A nanobody against a spirochaete phosphoglycerate mutase

The starting design is a nanobody that sits against helices and loops of a phosphoglycerate mutase from an unclassified Spirochaetota bacterium. Every structure here, and every verdict on binding, comes from computation rather than experiment.

Target sequence: MKFYFIRHGESEANALNLLSNYITSPYGLTDTGRGQAENAAEKIRGIAFDGFYTSPLPRAIETSEIIRTINGLPVYRIDRRLAEYGVGELEDKGDSESWARNEALWRDWFTHGQTESRVPGGESLDDIIARIREWLDAVKAEYVDPAANILAVTHGGVMNAALPFILENITGEFSHRYHIRNGSLVVAETSPDGLRCKVWNNEKIE

Starting nanobody: DVQLQESGGGLVQAGGSLRLSCAASGSTNYFFPMGWWRQAPGKEREFVARIERNGYANLADSVKGRFTISIDSAENTLALQMNRLKPEDTAVYYCFAKSWYMYWGQGTQVTVSS

Structure prediction before any mutation:
Amino acid sequence: MKFYFIRHGESEANALNLLSNYITSPYGLTDTGRGQAENAAEKIRGIAFDGFYTSPLPRAIETSEIIRTINGLPVYRIDRRLAEYGVGELEDKGDSESWARNEALWRDWFTHGQTESRVPGGESLDDIIARIREWLDAVKAEYVDPAANILAVTHGGVMNAALPFILENITGEFSHRYHIRNGSLVVAETSPDGLRCKVWNNEKIE
Amino acid sequence: DVQLQESGGGLVQAGGSLRLSCAASGSTNYFFPMGWWRQAPGKEREFVARIERNGYANLADSVKGRFTISIDSAENTLALQMNRLKPEDTAVYYCFAKSWYMYWGQGTQVTVSS
């Protein structure tokens, strides 16, 4: 089974440097973001997908609609488990202090091993991993064909946070060093030891 | 800084048993996952077993039913119980742990004579 993860294209929230991660976040794609979604569609052209899933956030739905239309794919399924991670009281903040608190949270998770840490009202690393694993388990149970291809449009935060714990050959340091860019592709494949990354940030890896 | 140290390797006759241990020093308790890989002479490293912090274990098909992976909470060590050993199990066994980095032990030799 192959999983094709795409980070949504650049949103107005990205362009404004806002932590706007709630499902009710209103920000759609920029002109650049729409172009990135078109490029993502080209990179996966000709692949027959057995499942197509998207985050409920408007920027992910817009990215998914562009990909669906260009490649003639079946209608995607919206799944809340693919949403961006909640940042609680930091939602819709863009100031340097708010970003520093978010960065400190990521250090707590990955450097200090405090995976239960959260901003008040937000999610912990444990919460993020749990819901992404739950989605993966549901997909594996639904699609029994070992050759199945699954497309999922989601967010940079959840991809960089959860994938190091899901993909056997990806570490926290690697994910931090090579942040997933808007509109970029991550490909993972089932293997004897779990899921292994084959493509990260549009680049083949070993 | 994390260092992993394997122990319990050695020479054993086919059908015998060994228990490997892996101790982490300078450690945190937040490794996801921990486990074992092995490398036979002239072959690539191959997956043996892994265990998650919650106790969920995954083993390679070649060792299922013969090997058991566990964390010894009293000793704070990772263990691999290897039963019904075969000559094909002859390899250097490496402990690993993943977090910010991937950490590897120095390896311990297991030799199974026919």

Numbering is sequential along each chain, with no antibody scheme. In CDR1, Y30 and F32 rest on target G113 and F165. In CDR2, R50 and E52 form salt bridges with target E168 and R133. CDR3 lies along target residues 171–176, with K98 hydrogen-bonding to the backbone of target P164, L167 and I170. Framework W37 and F47 meet the target loop around D193. Each trial mutates the reference, the best design so far, which changes only where stated.

1. Q: In CDR2, E52 pairs with target R133, while R53 grazes target T115 and N58 the P192–G194 loop. What do E52F, R53T and N58G do? A: They are predicted to diminish binding, and no reliable pose emerges. Losing the salt bridge may matter, but the three effects cannot be separated.

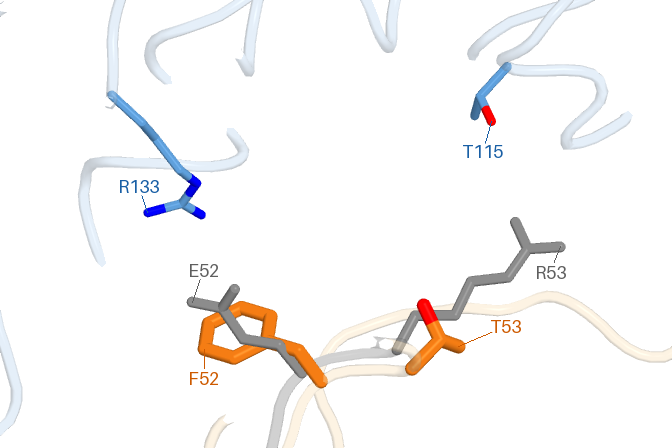
E52F and R53T on the reference pose near target T115 and R133, with old side chains gray, new ones orange and target residues blue. Throughout, dashed lines are the polar contacts of just the one model drawn; the text follows the consensus of the predictions, so the two can differ.

2. Q: W100 in CDR3 lies against target F110, G172, E173 and H176, with backbone hydrogen bonds to T171 and E173. What follows from W100S? A: The modelled interface deteriorates sharply, leaving the pose uncertain. Serine is probably too small to cover this surface.

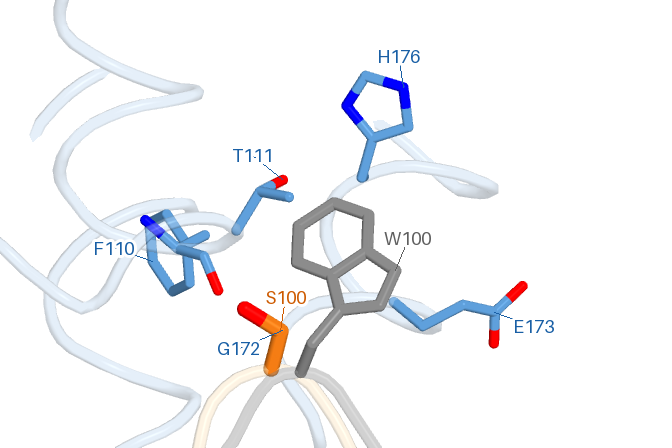
W100S on the reference pose, with target F110, G172, E173 and H176.

3. Q: How does W100Y fare at that same site? A: Predicted binding is essentially unchanged. Tyrosine touches the same four target residues and trades the T171 hydrogen bond for one with G172. Its ring apparently suffices here, but the reference keeps tryptophan.

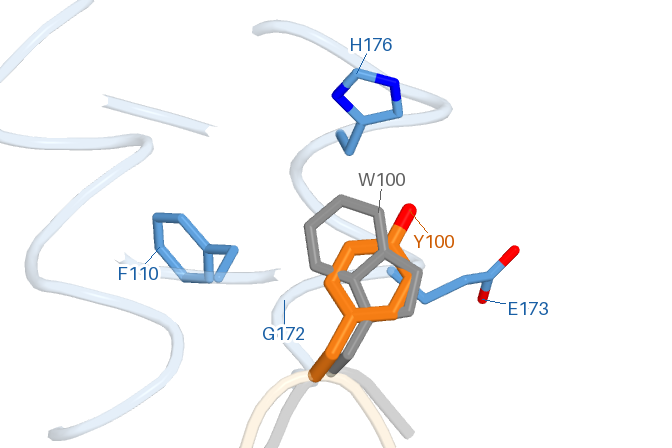
W100Y beside target F110, G172, E173 and H176.

4. Q: F32 in CDR1 rests on target F165. What does adding a hydroxyl, F32Y, do? A: It is predicted to boost binding, and joins the reference. Y32 keeps F165 and also reaches target I129, so the gain may come from broader packing.

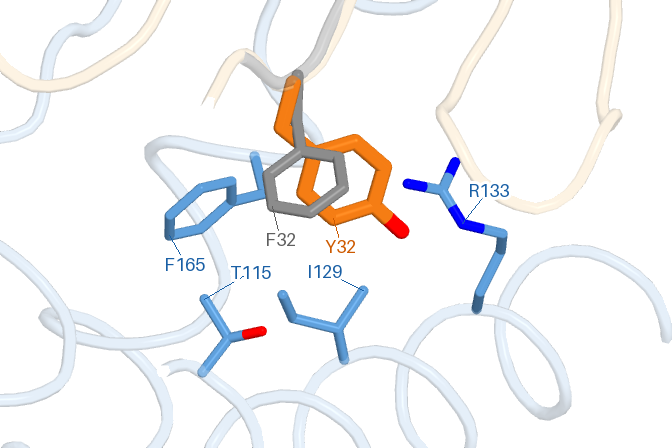
F32Y among target T115, I129, R133 and F165.

5. Q: Y30 now touches target G113, T115 and F165, S99 bonds backbone to backbone with target G172, and W100 covers target F110 and H176. What about Y30H, S99Q and W100F? A: Predicted binding falls steeply, without a dependable pose. Two smaller rings may weaken the packing, though glutamine could also be responsible.

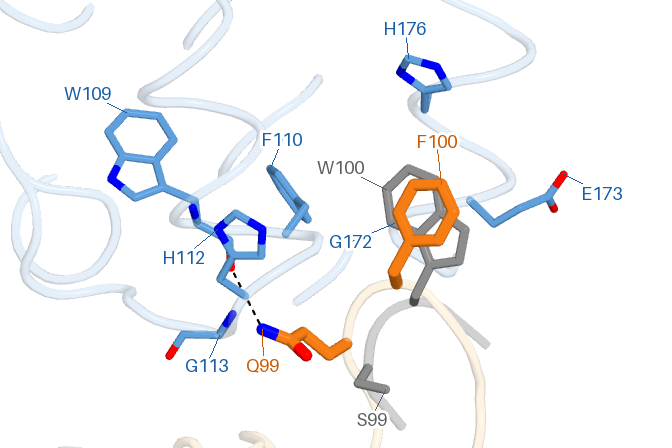
W100F and S99Q near target F110, G172, E173 and H176.

6. Q: R50 pairs with target E168 but sits near the like-charged R133; Y56 in CDR2 skims target R133 and D137; Y101 in CDR3 leans on target E173. What comes of R50V, Y56N and Y101H? A: The modelled interface deteriorates greatly, and placement is unreliable. All three side chains shrink, but no single cause can be identified.

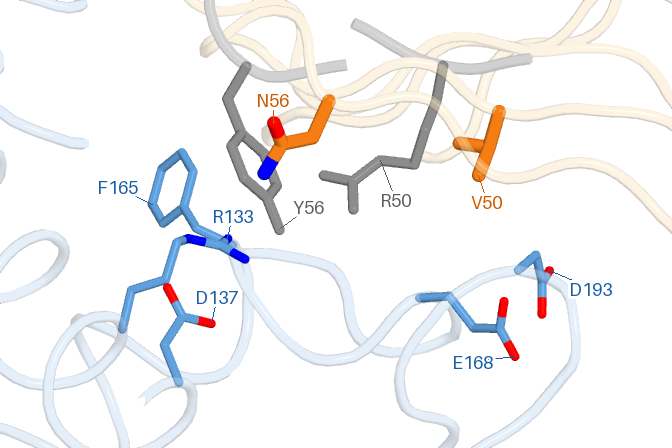
R50V and Y56N near target R133, D137 and E168.

7. Q: Y56 has only that light contact with target R133 and D137. What does Y56R do alone? A: It is predicted to diminish binding greatly, with no trustworthy pose. Arginine could be attracted by D137 or repelled by R133, and the contacts leave the result unexplained.

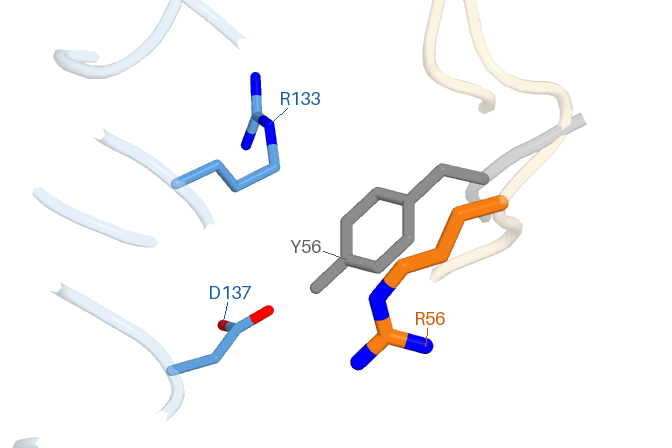
Y56R on the reference pose, beside target R133 and D137.

8. Q: W100 still covers target F110, G172, E173 and H176. How does W100Y behave with Y32 present? A: The modelled interface deteriorates. Y100 loses target F110 and the T171 hydrogen bond, while Y32 loses target F165. This suggests that the two binder positions influence each other's fit.

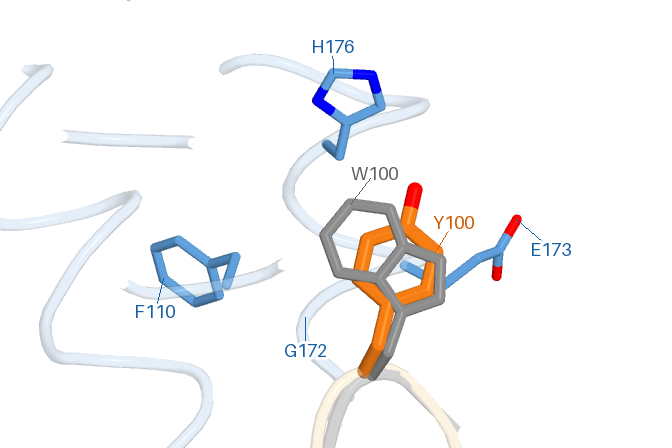
W100Y with target F110, G172, E173 and H176.

9. Q: Y30 contacts target G113, T115 and F165; P33 in CDR1 brushes target E168; M102 in CDR3 brushes target E168 and T171. What follows from Y30W, P33S and M102Q? A: The modelled interface improves, and all three carry forward. W30 adds target F110, and Y32 gains F110, P164 and G172. S33 makes no steady contact, and Q102 only grazes T171. CDR1 may be seated better, though credit belongs to the set.

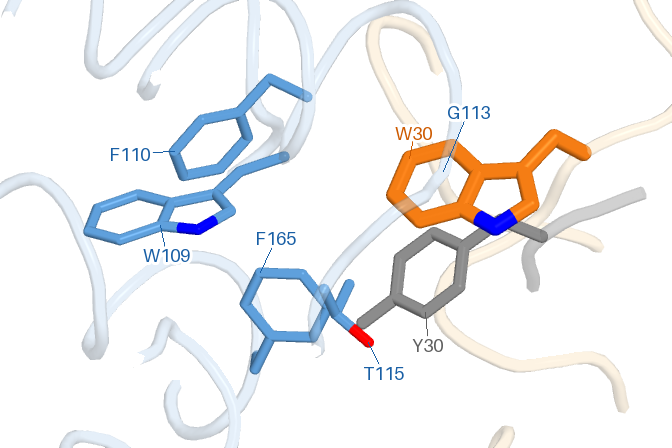
Y30W among target W109, F110, G113, T115 and F165.

10. Q: Y32 nestles among target F110, P164, F165 and G172, while S99 bonds to target G172 and Y101 touches E173. What do Y32R, S99R and Y101W bring? A: A large predicted loss of binding, with no settled pose. A charge at 32 plausibly suits its nonpolar surroundings poorly, although the other mutations may contribute.

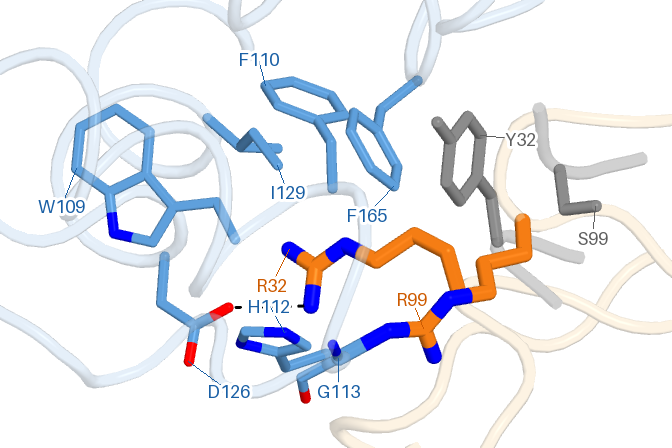
Y32R and S99R near target W109, F110, I129 and F165.

11. Q: W30 lies on target F110, G113, T115 and F165, while Y56 now has no steady contact. What happens with W30F and Y56R? A: The pair is predicted to boost binding and enters the reference. F30 keeps all but F110. R56 forms a salt bridge with target D137 and lies against R133 despite their like charges. The bridge may help, but given trial 7, arginine's value seems to depend on the surrounding design.

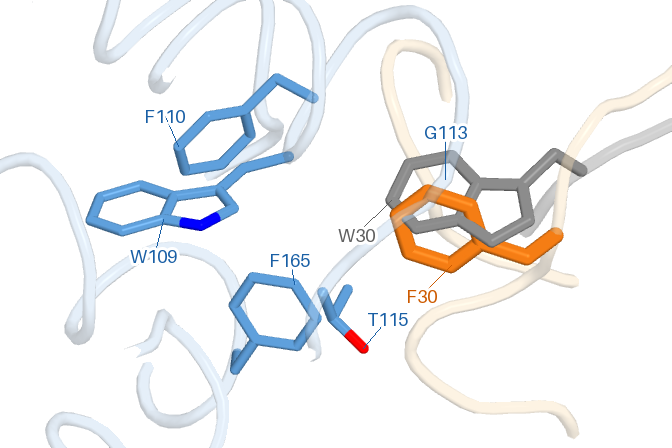
W30F among target W109, F110, G113, T115 and F165.

12. Q: W100 retains its contacts with target F110, G172, E173 and H176. What does W100Y do in this reference? A: Predicted binding diminishes. Y100 hydrogen-bonds through its backbone to target T171, G172 and E173, but misses F110, and binder R50 no longer sits near target R133. The lost aromatic contact may contribute.

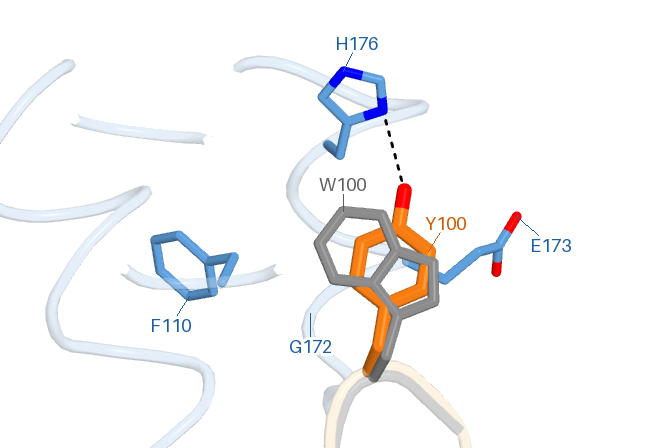
W100Y alongside target F110, G172, E173 and H176.

13. Q: F30 touches target G113, T115 and F165, R56 pairs with target D137, and Y101 meets target E173. What about F30I, R56E and Y101H? A: The modelled interface deteriorates severely, and the pose is in doubt. Glutamate could repel D137, and isoleucine offers no flat ring, but neither effect is isolated.

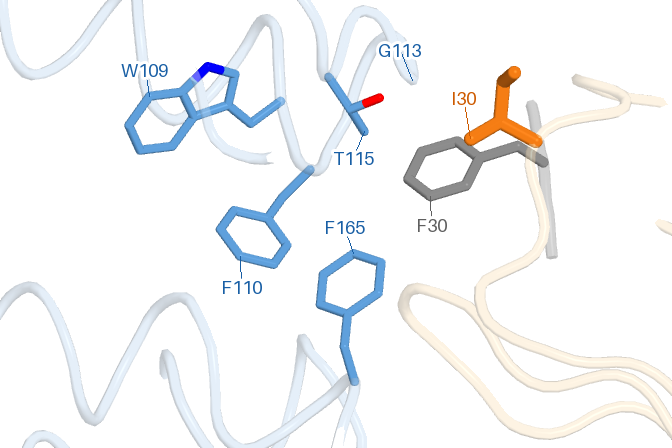
F30I near target F110, G113, T115 and F165.

14. Q: Y32 touches target F110, P164, F165 and G172, and W100 shares F110 and G172. What if they exchange ring types, through Y32W and W100Y? A: The exchange is predicted to diminish binding. Y100 keeps tryptophan's contacts, but W32 retains only target F165. Binder F30 also loses F165, and K98 loses target T171. Tryptophan may be too bulky at 32.

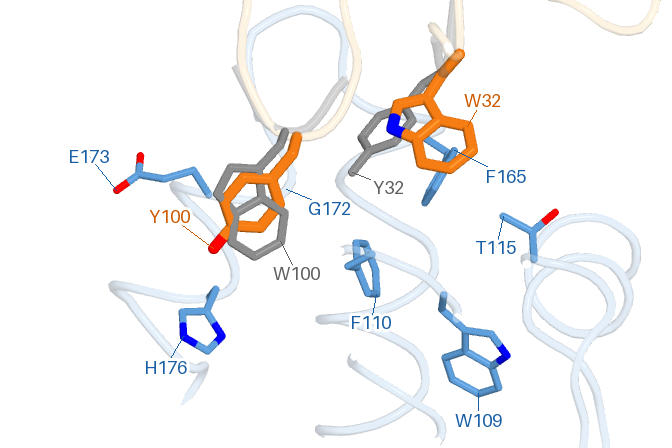
W100Y and Y32W near target F110, F165, G172 and H176.

15. Q: Y32 occupies that same patch, K98 bonds to the backbone of target P164, L167 and I170, and Y101 touches target E173. What follows from Y32K, K98D and Y101P? A: Predicted binding drops heavily, with no credible pose. Aspartate cannot replace lysine's hydrogen bonds to backbone carbonyls, and proline may distort CDR3, but any of the three could be responsible.

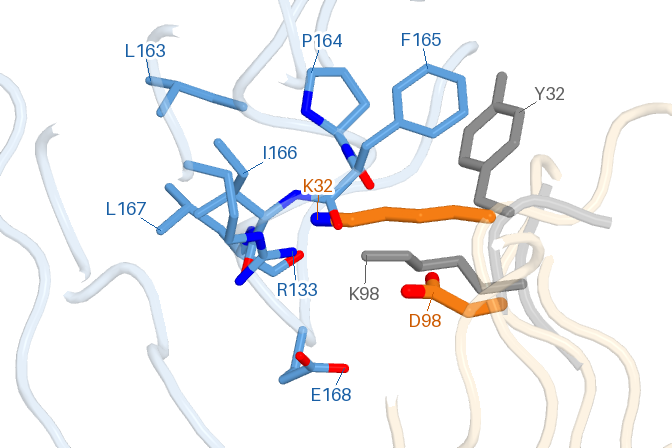
Y32K and K98D on the reference pose, near target P164, F165, L167 and E168.

16. Q: R50 pairs with target E168, bonds to the D193 backbone and sits near R133. S99 bonds to target G172, and W100 covers target F110, G172, E173 and H176. What do R50L, S99G and W100Y do? A: The modelled interface improves, and all three are kept. L50 rests on E168, G99 keeps the G172 bond, and Y100 holds three backbone bonds but lacks F110. Binder S33 now hydrogen-bonds to target E168, while binder R53 pairs with target D126 and touches F165. Since W100Y alone never helps, its companions probably matter, perhaps by easing charge repulsion or freeing the backbone.

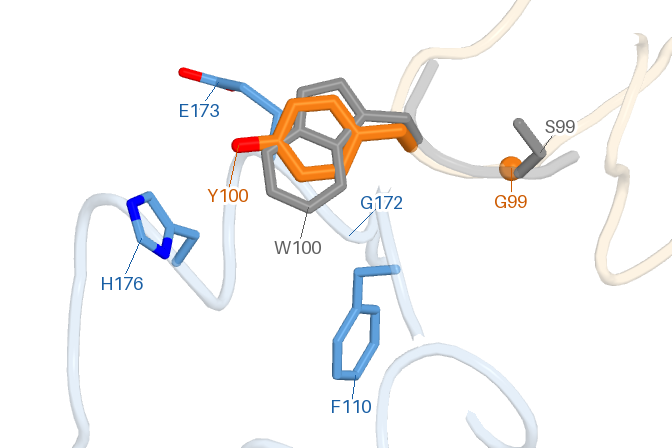
W100Y and S99G beside target F110, G172, E173 and H176.

17. Q: Y32 still contacts target F110, P164, F165 and G172. What does Y32K do alone? A: The modelled interface deteriorates drastically, and no reliable pose remains. Lysine probably fails to replace the ring's packing and brings charge into a largely nonpolar site.

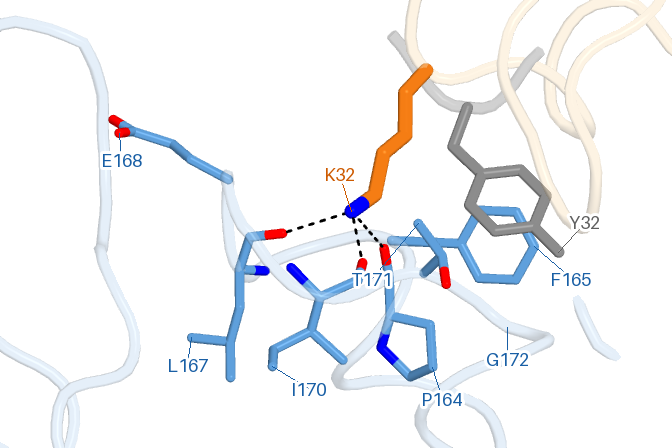
Y32K near target P164, F165, L167 and G172.

The best design comes from trial 16 and carries Y30F, F32Y, P33S, R50L, Y56R, S99G, W100Y and M102Q. It is predicted to bind far better than the start, with a confidently modelled interface.

Final nanobody: DVQLQESGGGLVQAGGSLRLSCAASGSTNFFYSMGWWRQAPGKEREFVALIERNGRANLADSVKGRFTISIDSAENTLALQMNRLKPEDTAVYYCFAKGYYQYWGQGTQVTVSS

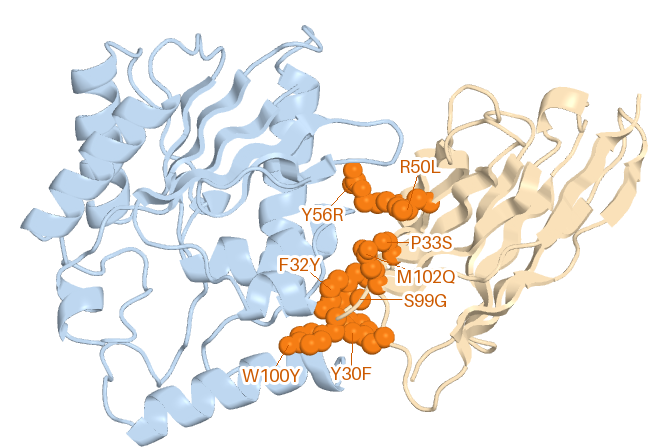
The final complex, with the target pale blue, the binder pale orange and side chains that differ from the start as orange spheres.

The predictions favor aromatic rings at binder positions 30, 32 and 100, covering the target surface around F110, G113, F165 and H176. Tyrosine does best among the residues tried at 32. Position 100 takes tryptophan or, depending on the rest of the design, tyrosine.

Around these rings, the favored design keeps CDR3's backbone bonds to target T171–E173, K98's bonds to the target backbone, Y101 on target E173, and framework W37 and F47 by target D193. Binder E52, R53 and R56 meet opposite charges on target R133, D126 and D137, while leucine at 50 and serine at 33 meet target E168. Most of these lack an isolated test, and R56 is favored only in combination.

The clearest things to avoid are lysine at 32 and serine at 100. Tryptophan or arginine at 32 and acidic residues at 56 or 98 are also disfavored, though only as parts of combined mutations.